# Fitting a nanobody to a CdiI immunity protein

A phenylalanine on a helix of the target sat among the nanobody's loops and framework, with another phenylalanine and a leucine beside it. The target was a CdiI immunity protein domain-containing protein from Cupriavidus, and the binder was a 124-residue nanobody (VHH).

Target sequence: MSKTRYPDLWQLLGAYFNQDFDLFGNSIEDLTDLYIFESDGATRRRVLRDIETFRSKHAGDFEEAYRREFREEIDWGISHEAFLGKVERLIHDSL

Starting binder: QVQLQESGGGLVQAGGSLKLSCTASGLTLSDNILGWFRQIARKKREFVASIGPFRGSTNYLDSVKGRFIISRDDAKNTLYLQMNSLKPEDTAVYYCAALPLRSGGRRPESETYWGQGTQVTVSS

Structure prediction before any mutation:
Amino acid sequence: MSKTRYPDLWQLLGAYFNQDFDLFGNSIEDLTDLYIFESDGATRRRVLRDIETFRSKHAGDFEEAYRREFREEIDWGISHEAFLGKVERLIHDSL
Amino acid sequence: QVQLQESGGGLVQAGGSLKLSCTASGLTLSDNILGWFRQIARKKREFVASIGPFRGSTNYLDSVKGRFIISRDDAKNTLYLQMNSLKPEDTAVYYCAALPLRSGGRRPESETYWGQGTQVTVSS
């Protein structure tokens, strides 16, 4: 199987930002807080690196690239770029 | 083996109250996101309320906010839904549900556990 170029970000999105958690009415903040509680600082720093690398590589095609790379389709009512920005901020502040 | 068992449903007049309970076996509720859902015949199961692990962050369907209170008693491994100011449109089968946390998993196969449901009927 091909590996994602963003393995720590891919893991966060698949494990915490999926339709089962969405079903329970959780906010982006609720789910990010659960991730922060269950992860260590080193893992969180790797996620931040993956987000920055993704943003840098896809400044011109962010929304299309996000859908292609991660395939998570929960509609938070904001762009994928804004969504990752919120998650990044929360994780950064936990360090 | 995991089992969720609802109780406390029944017939109540509009304006009345009921308290639903959900007792778990084979699962520690404090390690889960917990929720109440309801289903009216031939409709999709509808989210009603949820409570998060340890800190107890809560979420509610807008139409029940201020009338329903989700809570849990970790010592009794029991989830509750206090339903006040009941309306005929609250009539449904109510289900408790538990979603375990999964640290480090990739996109996991869903493992939401469901109870069998308890009927709540609100007469006008």
């Amino acid at each position: 199987m091909s590996k994602t170029r963003y393995p720590d970000l891919w893991q966060l999105l698949g494990a915490y930002f999926n339709q089962d958690f969405d079903l329970f009415g959780n906010s982006i903040e609720d789910l990010t807080d659960l991730y922060i509680f269950e992860s260590d600082g080193a893992t969180r720093r790797r996620v931040l690196r993956d987000i920055e690398t993704f943003r840098s590589k896809h400044a011109g095609d962010f929304e299309e690239a996000y859908r292609r790379e991660f395939r998570e389709e929960i509609d938070w009512g904001i762009s994928h770029e804004a969504f990752l920005g919120k998650v990044e901020r929360l994780i950064h502040d936990s360090l | 083996q995991v089992q969720l068992q609802e109780s406390g449903g029944g017939l109540v007049q509009a304006g009345g109250s009921l308290k639903l309970s959900c007792t778990a076996s084979g699962l520690t509720l404090s390690d889960n996101i917990l929720g109440w859902f309801r289903q009216i015949a031939r409709k999709k199961r509808e989210f009603v309320a949820s409570i998060g692990p340890f800190r107890g962050s809560t979420n509610y369907l807008d139409s029940v906010k201020g009338r329903f209170i989700i809570s849990r008693d970790d010592a009794k491994n029991t989830l509750y839904l206090q339903m006040n100011s009941l309306k005929p449109e609250d009539t449904a089968v109510y289900y408790c549900a538990a979603l375990p946390l999964r640290s480090g998993g990739r996109r996991p196969e869903s493992e939401t556990y469901w109870g069998q449901g308890t009927q709540v009927t609100v007469s006008s």

None of these binders was made or assayed, and every structure and binding effect is a prediction. Numbering runs sequentially along each chain and follows no antibody scheme.

That phenylalanine was the target's F24, and its neighbours were F21 and L23. At the start, the binder's I33, F37, F47, S50, A97, L99 and T112 surrounded F24. CDR2 reached toward the target's D30, L34 and F37, and CDR3 toward its W10, Q11 and D20. Each design below carried replacements in the binder and was compared with the reference, the best design up to that point, beginning with the starting sequence.

## I33L/G35Y/A97K/T112V

With I33L/G35Y/A97K/T112V, the binder's predicted hold on the target loosened. All four positions had bordered the target's F24, with I33 also touching F21. The variant could not be placed reliably, so its contacts are unknown. A bulky tyrosine or a charged lysine could plausibly disrupt such a nonpolar pocket, but no replacement was isolated.

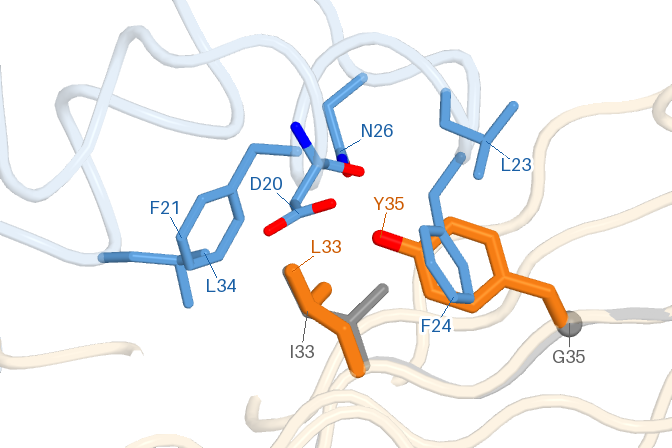
I33L and G35Y, laid onto the earlier pose near the target's F21, L23 and F24, with old side chains gray, new ones orange and target residues blue. In every panel, a dashed line is a polar contact in that particular model; the text follows the consensus of the predictions, so the two can differ.

## G104R/R106P/R107S/P108A

The G104R/R106P/R107S/P108A variant probably bound about as strongly as the reference, which was retained. Position 104 traded a backbone hydrogen bond to the target's Q11 for one to A15. Proline at 106 kept contact with the target's W10 and added G14, while positions 107 and 108 made little contact before or after. This stretch of CDR3 seemed able to find equivalent arrangements.

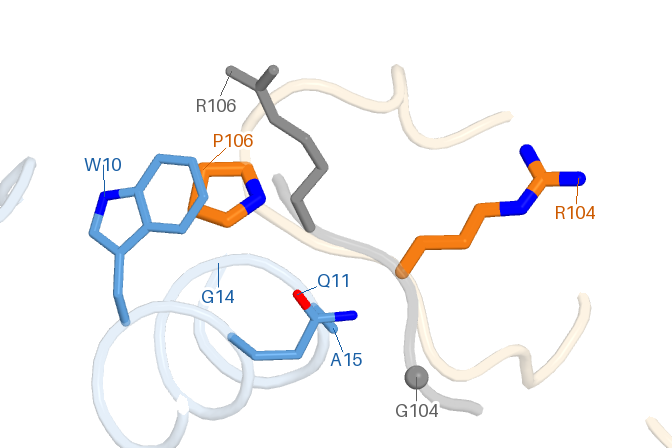
R106P and G104R beside the target's W10, Q11, G14 and A15.

## L34P/A97K/G104V/S110A

Binding was modelled for L34P/A97K/G104V/S110A, and the combination hurt it. No dependable binding geometry emerged. The binder's L34 and A97 had lain near the target's F24, while G104 and S110 had hydrogen-bonded to its Q11 and D20. Alanine lacks serine's hydroxyl and proline can distort a strand, so several explanations were possible.

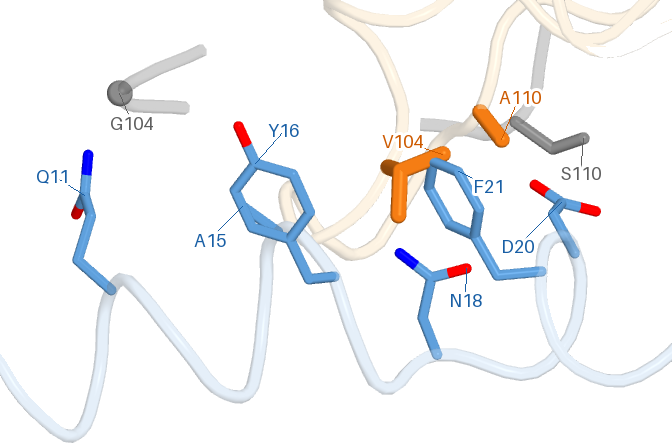
G104V and S110A, laid onto the earlier pose near the target's Q11, A15 and D20.

## L34N/S103E

The L34N/S103E variant's affinity probably sank below that of the reference, and its placement was uncertain. The binder's L34 had only grazed the target's F24, and S103 had no lasting contact, so the contacts explained little. Position 34 usually points into a nanobody's core, where asparagine would be a poor substitute for leucine. Glutamate might also have been repelled by this acidic target.

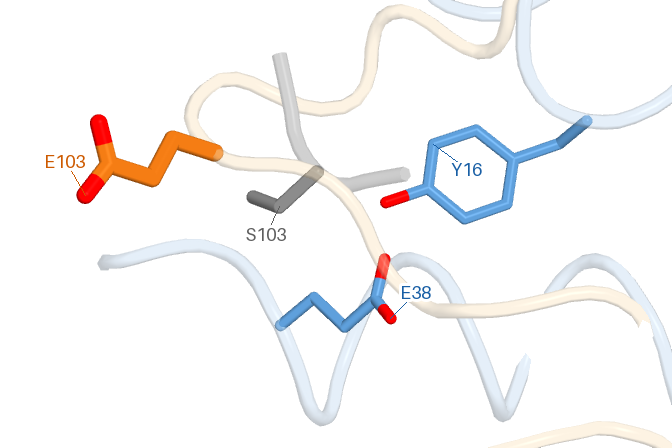
S103E with the target's Y16 and E38.

## L34F/G35A/L101P/R107L

Once L34F/G35A/L101P/R107L was made, the predicted interaction was undermined, leaving no trustworthy model of the complex. The binder's L101 had rested against the target's F21 and L34, whereas the other three positions had touched the target only lightly. Proline could have cost that hydrophobic contact and bent CDR3, although crowding at binder positions 34 and 35 was also possible.

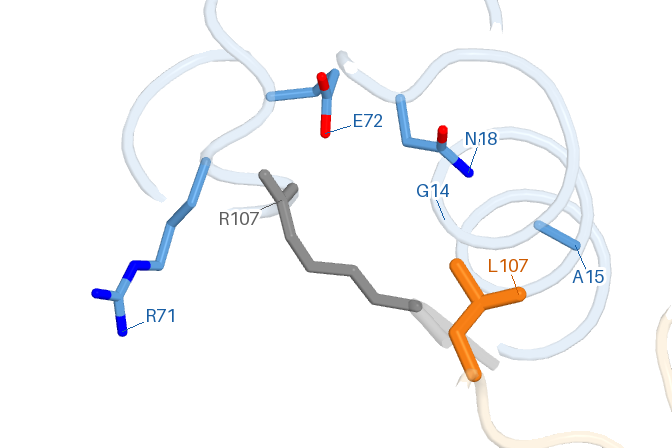
R107L, laid onto the earlier pose near the target's G14, A15 and E72.

## N32K

N32K improved the predicted affinity, and this design became the reference. Neither asparagine nor lysine at this CDR1 position made a steady contact with the target, so the contacts did not explain the gain. Added positive charge may have suited a site rich in aspartate and glutamate.

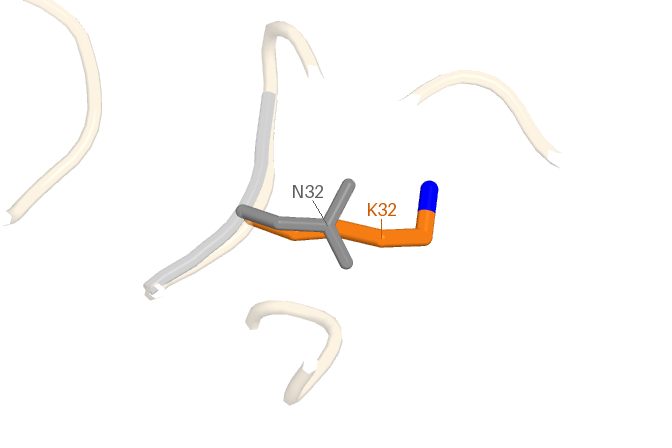
N32K, with no target residue close enough to be drawn.

## I33V

With I33V, the modelled hold on the target tightened, and the replacement was carried forward alongside N32K. Isoleucine had been touching the target's F21, F24 and L34; valine, one carbon smaller, kept the phenylalanines. The binder's L101 picked up the target's L34, and N59 gained a hydrogen bond to the backbone of its G25, although R106 lost a salt bridge to its E72. The smaller side chain may have let neighbouring loops settle more closely.

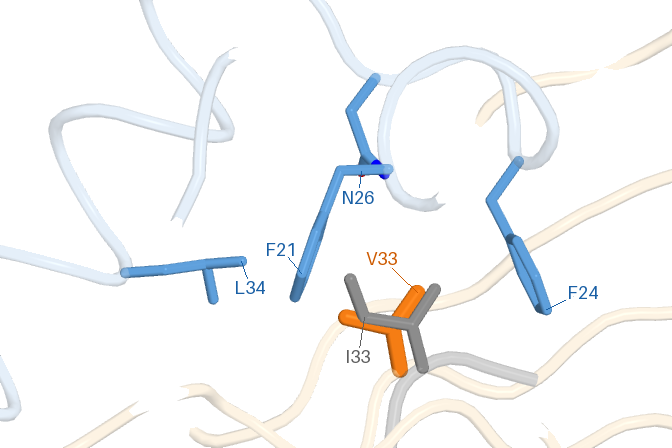
I33V among the target's F21, F24 and L34.

## G52L/R107S

The G52L/R107S variant probably bound far less strongly than the reference. Leucine gave CDR2 a new contact with the target's D30, but the binder's S57 and N59 lost their hydrogen bonds to that aspartate. Position 107 had no steady contact in either form. The lost bonds may have mattered, as may the lost positive charge, but the pair could not separate these effects.

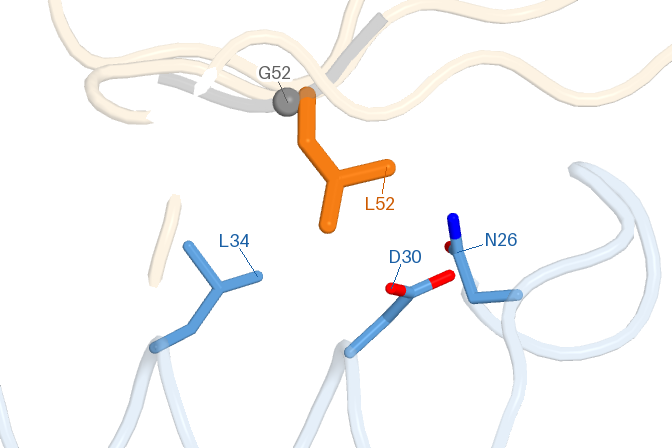
G52L near the target's N26, D30 and L34.

## S57A/A97K/L101I/R106K

Binding was computed for S57A/A97K/L101I/R106K, and it suffered greatly, with no reliable placement. In the reference, S57 had hydrogen-bonded to the target's D30, A97 had touched F24, L101 had lain against Y16, L34 and E38, and R106 had engaged W10 and G14. Every design containing A97K had fared worse, consistent with lysine being unwelcome beside F24, but it never appeared alone.

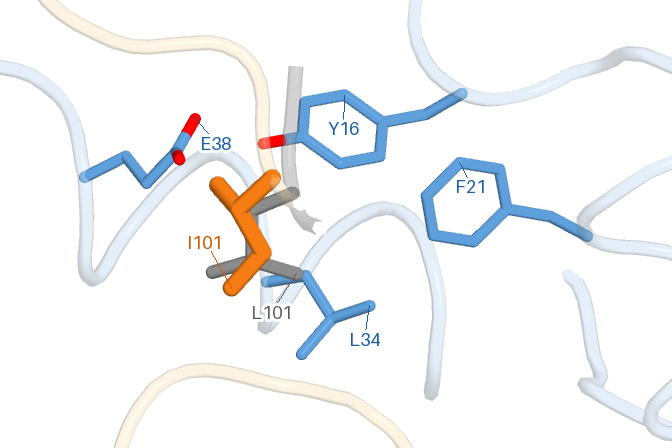
L101I, laid onto the earlier pose among the target's Y16, F21, L34 and E38.

## S50M/L101W/S103N/G105N

The S50M/L101W/S103N/G105N variant's affinity probably fell far below that of the reference, and its orientation was unresolved. S50 had hydrogen-bonded to the backbone of the target's F24, S103 had bonded to its E38, and G105 had brushed its A15. Methionine cannot supply serine's hydroxyl, and tryptophan may have been too large for the space L101 had filled. All four replacements added bulk.

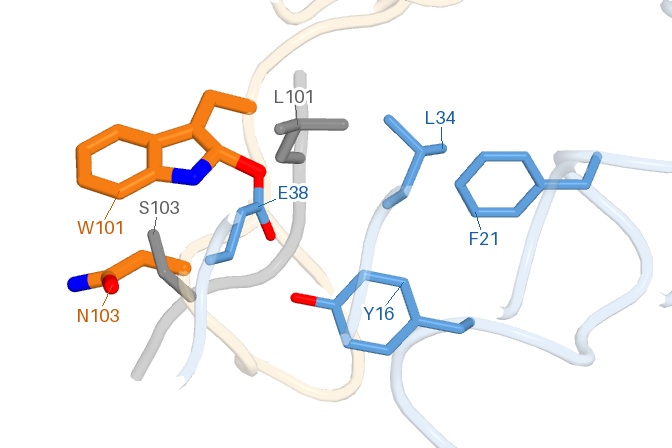
L101W and S103N with the target's Y16, F21, L34 and E38.

## V33I/E109R

Once V33I/E109R was made, the predicted interaction was severely undermined. Isoleucine regained the target's L34, and arginine skimmed its D20, where glutamate had made no steady contact. Meanwhile, the binder's R102 lost the target's A15, and R106 lost G14 and its hydrogen bond to the W10 backbone. The result agreed with the earlier preference for valine, though E109R may have contributed by disturbing CDR3.

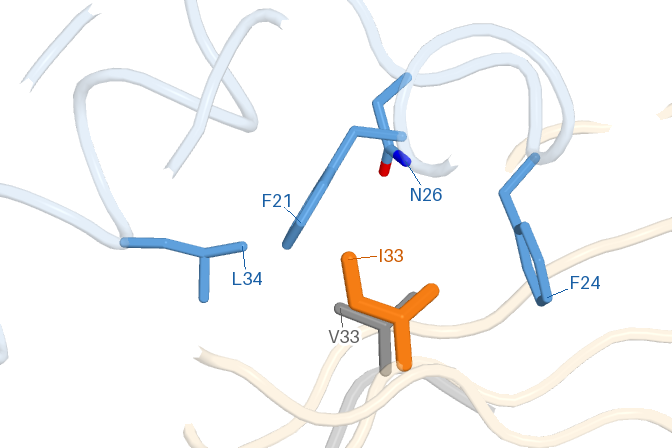
V33I beside the target's F21, F24 and L34.

## R102K/G104A/G105D/R106Y

R102K/G104A/G105D/R106Y sharply weakened the predicted affinity. Lysine at 102 kept contact with the target's A15 and a backbone hydrogen bond to Y16, but lost arginine's contact with F21 and salt bridge to D20. Tyrosine at 106 still touched the target's W10, without the hydrogen bond or the contact with G14. A104 gained a backbone bond to the target's Q11, which D105 only grazed. Lost polar contacts and a less positive loop may both have counted.

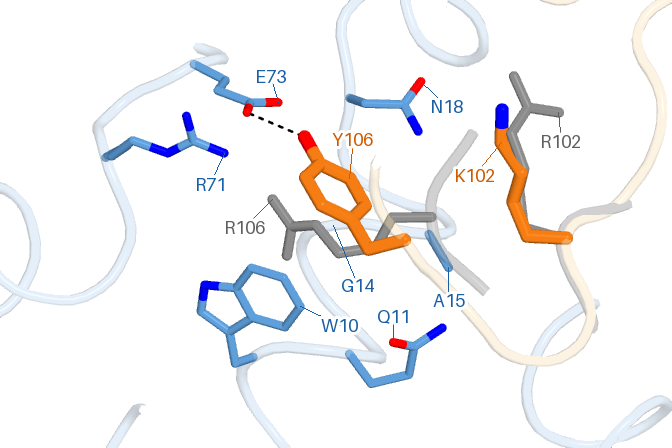
R102K and R106Y near the target's W10, Q11, G14 and A15.

## R55K

With R55K, the predicted hold loosened greatly. Arginine had formed a salt bridge with the target's D33 and lain against its F37; lysine kept only a faint contact with F37. The binder's S57 also lost the target's D30, and R106 lost W10. Since the charge was unchanged, the likely cause was that the shorter lysine could not replace arginine's reach and broad, flat end in this setting.

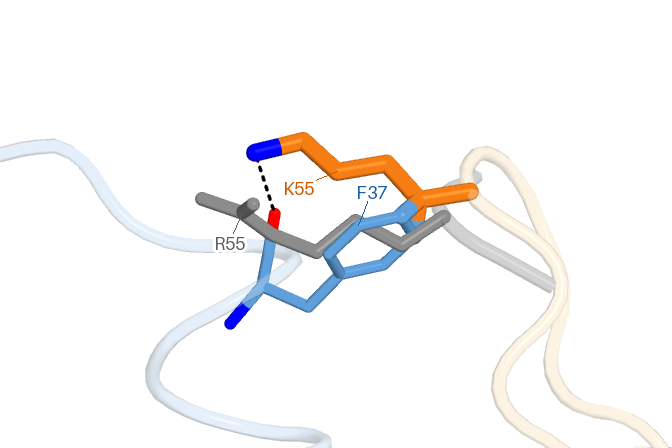
R55K near the target's F37, with the old binder laid onto the new pose.

## S50V/A97I

The S50V/A97I variant probably bound much less strongly, and no credible pose was found. Both original residues had been small and in contact with the target's F24. Branched hydrophobic side chains might seem natural partners for a phenylalanine, but here they may have occupied the room it needed. Valine also removed the hydroxyl that could bond to the target's backbone.

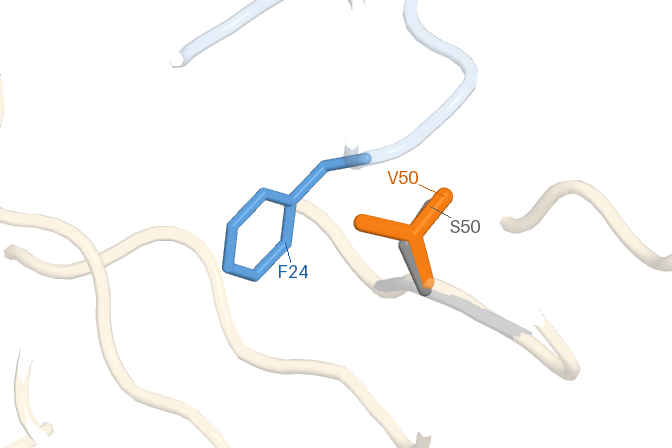
S50V, laid onto the earlier pose beside the target's F24.

## A97V/L101D

Binding was modelled for A97V/L101D, which hurt it badly and left the complex ill-defined. Valine enlarged the residue next to the target's F24. Aspartate put a negative charge where leucine had met the target's Y16, L34 and E38, a partly hydrophobic surface that was already acidic. Either change could have been responsible.

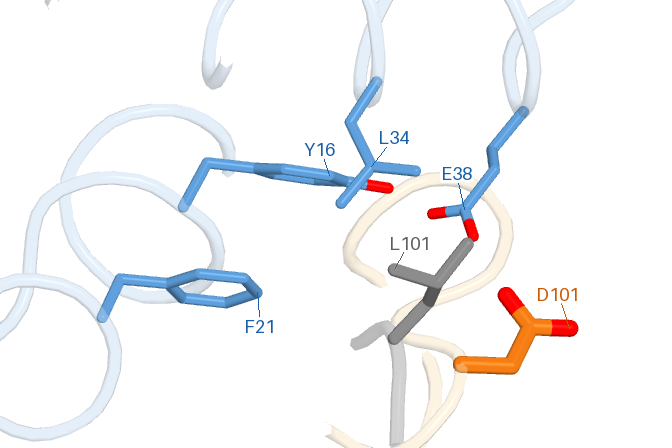
L101D with the target's Y16, F21, L34 and E38.

## G52L/P100V/P108L/T112V

The G52L/P100V/P108L/T112V variant's affinity probably rose above that of the reference, and all four replacements were kept. The pose shifted. V112 retained threonine's contact with the target's F24 and added D20, L52 met D30, and L108 brushed Q11 and A15, while V100 gave up proline's slight contact with F21.

Elsewhere, L101 exchanged the target's L34 for A15, R107 reached its W10 and Q11, R102 left A15, and S57 lost its bond to D30. Removing two prolines may have let CDR3 reseat, but no replacement could be credited alone. G52L and T112V had each appeared in a poorer design, so those results had not ruled them out.

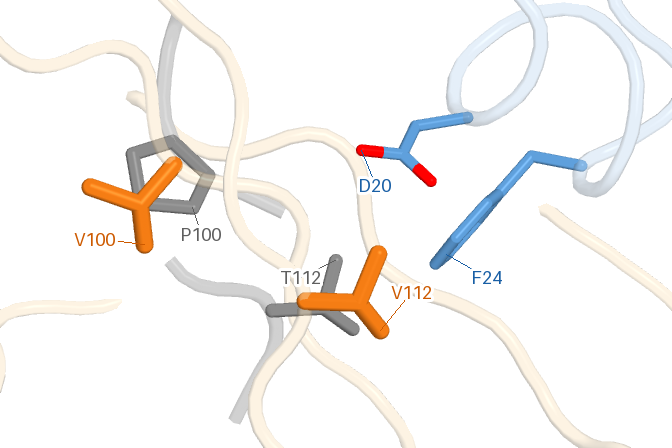
T112V and P100V with the target's D20 and F24.

## G35L/S110G

Once G35L/S110G was made, the predicted interaction was greatly undermined, and the binder could not be positioned with confidence. S110 had hydrogen-bonded to the target's N18 and D20, which a glycine, lacking a side chain, could not do in the same way. Leucine added bulk where G35 had just met the target's F24. Every enlargement of G35 had accompanied a loss, though always with other replacements.

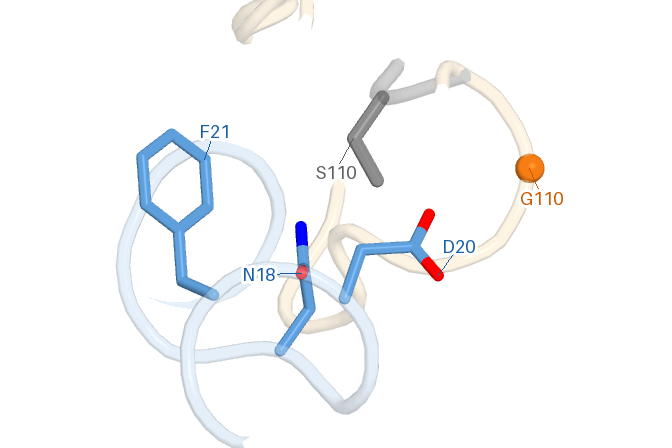
S110G, laid onto the earlier pose near the target's N18, D20 and F21.

## D31I/R55K

D31I/R55K improved the predicted affinity and became the reference. Arginine at 55 had paired with the target's D33, and lysine now bridged both D30 and D33. Isoleucine made no steady contact, but it removed an aspartate that had grazed the target's E38. The neighbouring K32 then formed a salt bridge with E38 and touched the target's F21. P53 lost the target's L34, and N59 lost its bond to D30.

R55K alone had been strongly unfavorable on an earlier reference. Relief of repulsion by D31I may have supplied the gain, or the altered pose and CDR2 may have suited lysine better.

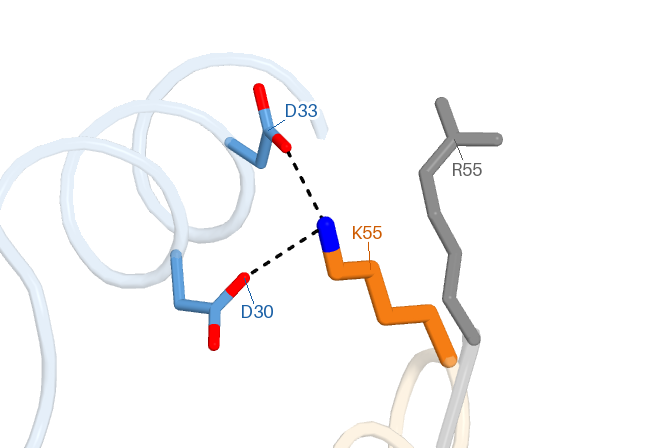
R55K beside the target's D30 and D33.

## The final design

The best design overall carried D31I/N32K/I33V/G52L/R55K/P100V/P108L/T112V. It was predicted to bind far better than the starting nanobody, and its interface was modelled with confidence.

Final binder: QVQLQESGGGLVQAGGSLKLSCTASGLTLSIKVLGWFRQIARKKREFVASILPFKGSTNYLDSVKGRFIISRDDAKNTLYLQMNSLKPEDTAVYYCAALVLRSGGRRLESEVYWGQGTQVTVSS

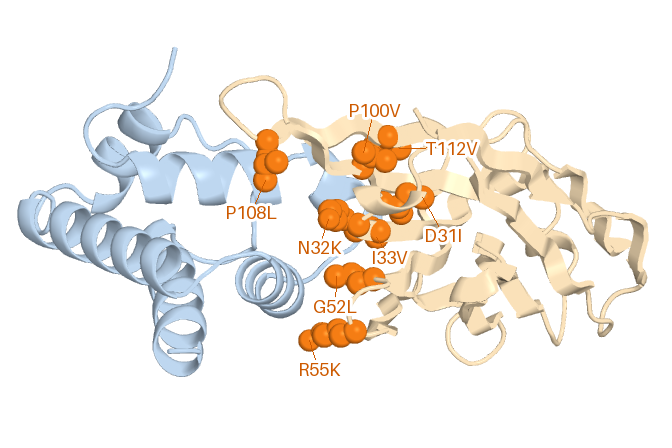
The final complex, with the target pale blue, the binder pale orange and the side chains that differ from the start shown as orange spheres.

## What the target wants from a binder

The predictions favored a roomy, mostly nonpolar pocket for the target's F21, L23 and F24. The binder's V33, F37, F47, L99, V112 and W114 lined it, with valine preferred to isoleucine at 33. Small residues remained at 35, 50 and 97, and S50 bonded to the F24 backbone. Leucine at 101 covered the target's Y16 and F21, and F54 covered its L34 and F37.

Around that core, the predictions favored polar and positive partners for the target's acids: S110 for D20 and nearby N18, S57 for D30, K55 for D30 and D33, and K32 for E38. The choice between lysine and arginine at 55 depended on the rest of the design. Binder positions 106 to 108, facing the target's W10, Q11 and A15, accepted more than one arrangement.

The predictions disfavored designs that enlarged binder positions 35, 50 or 97, replaced its L34 or L101, removed the hydroxyl at 110, or added acidic residues to CDR3. Those changes always came in combinations, so each is a caution rather than an isolated effect.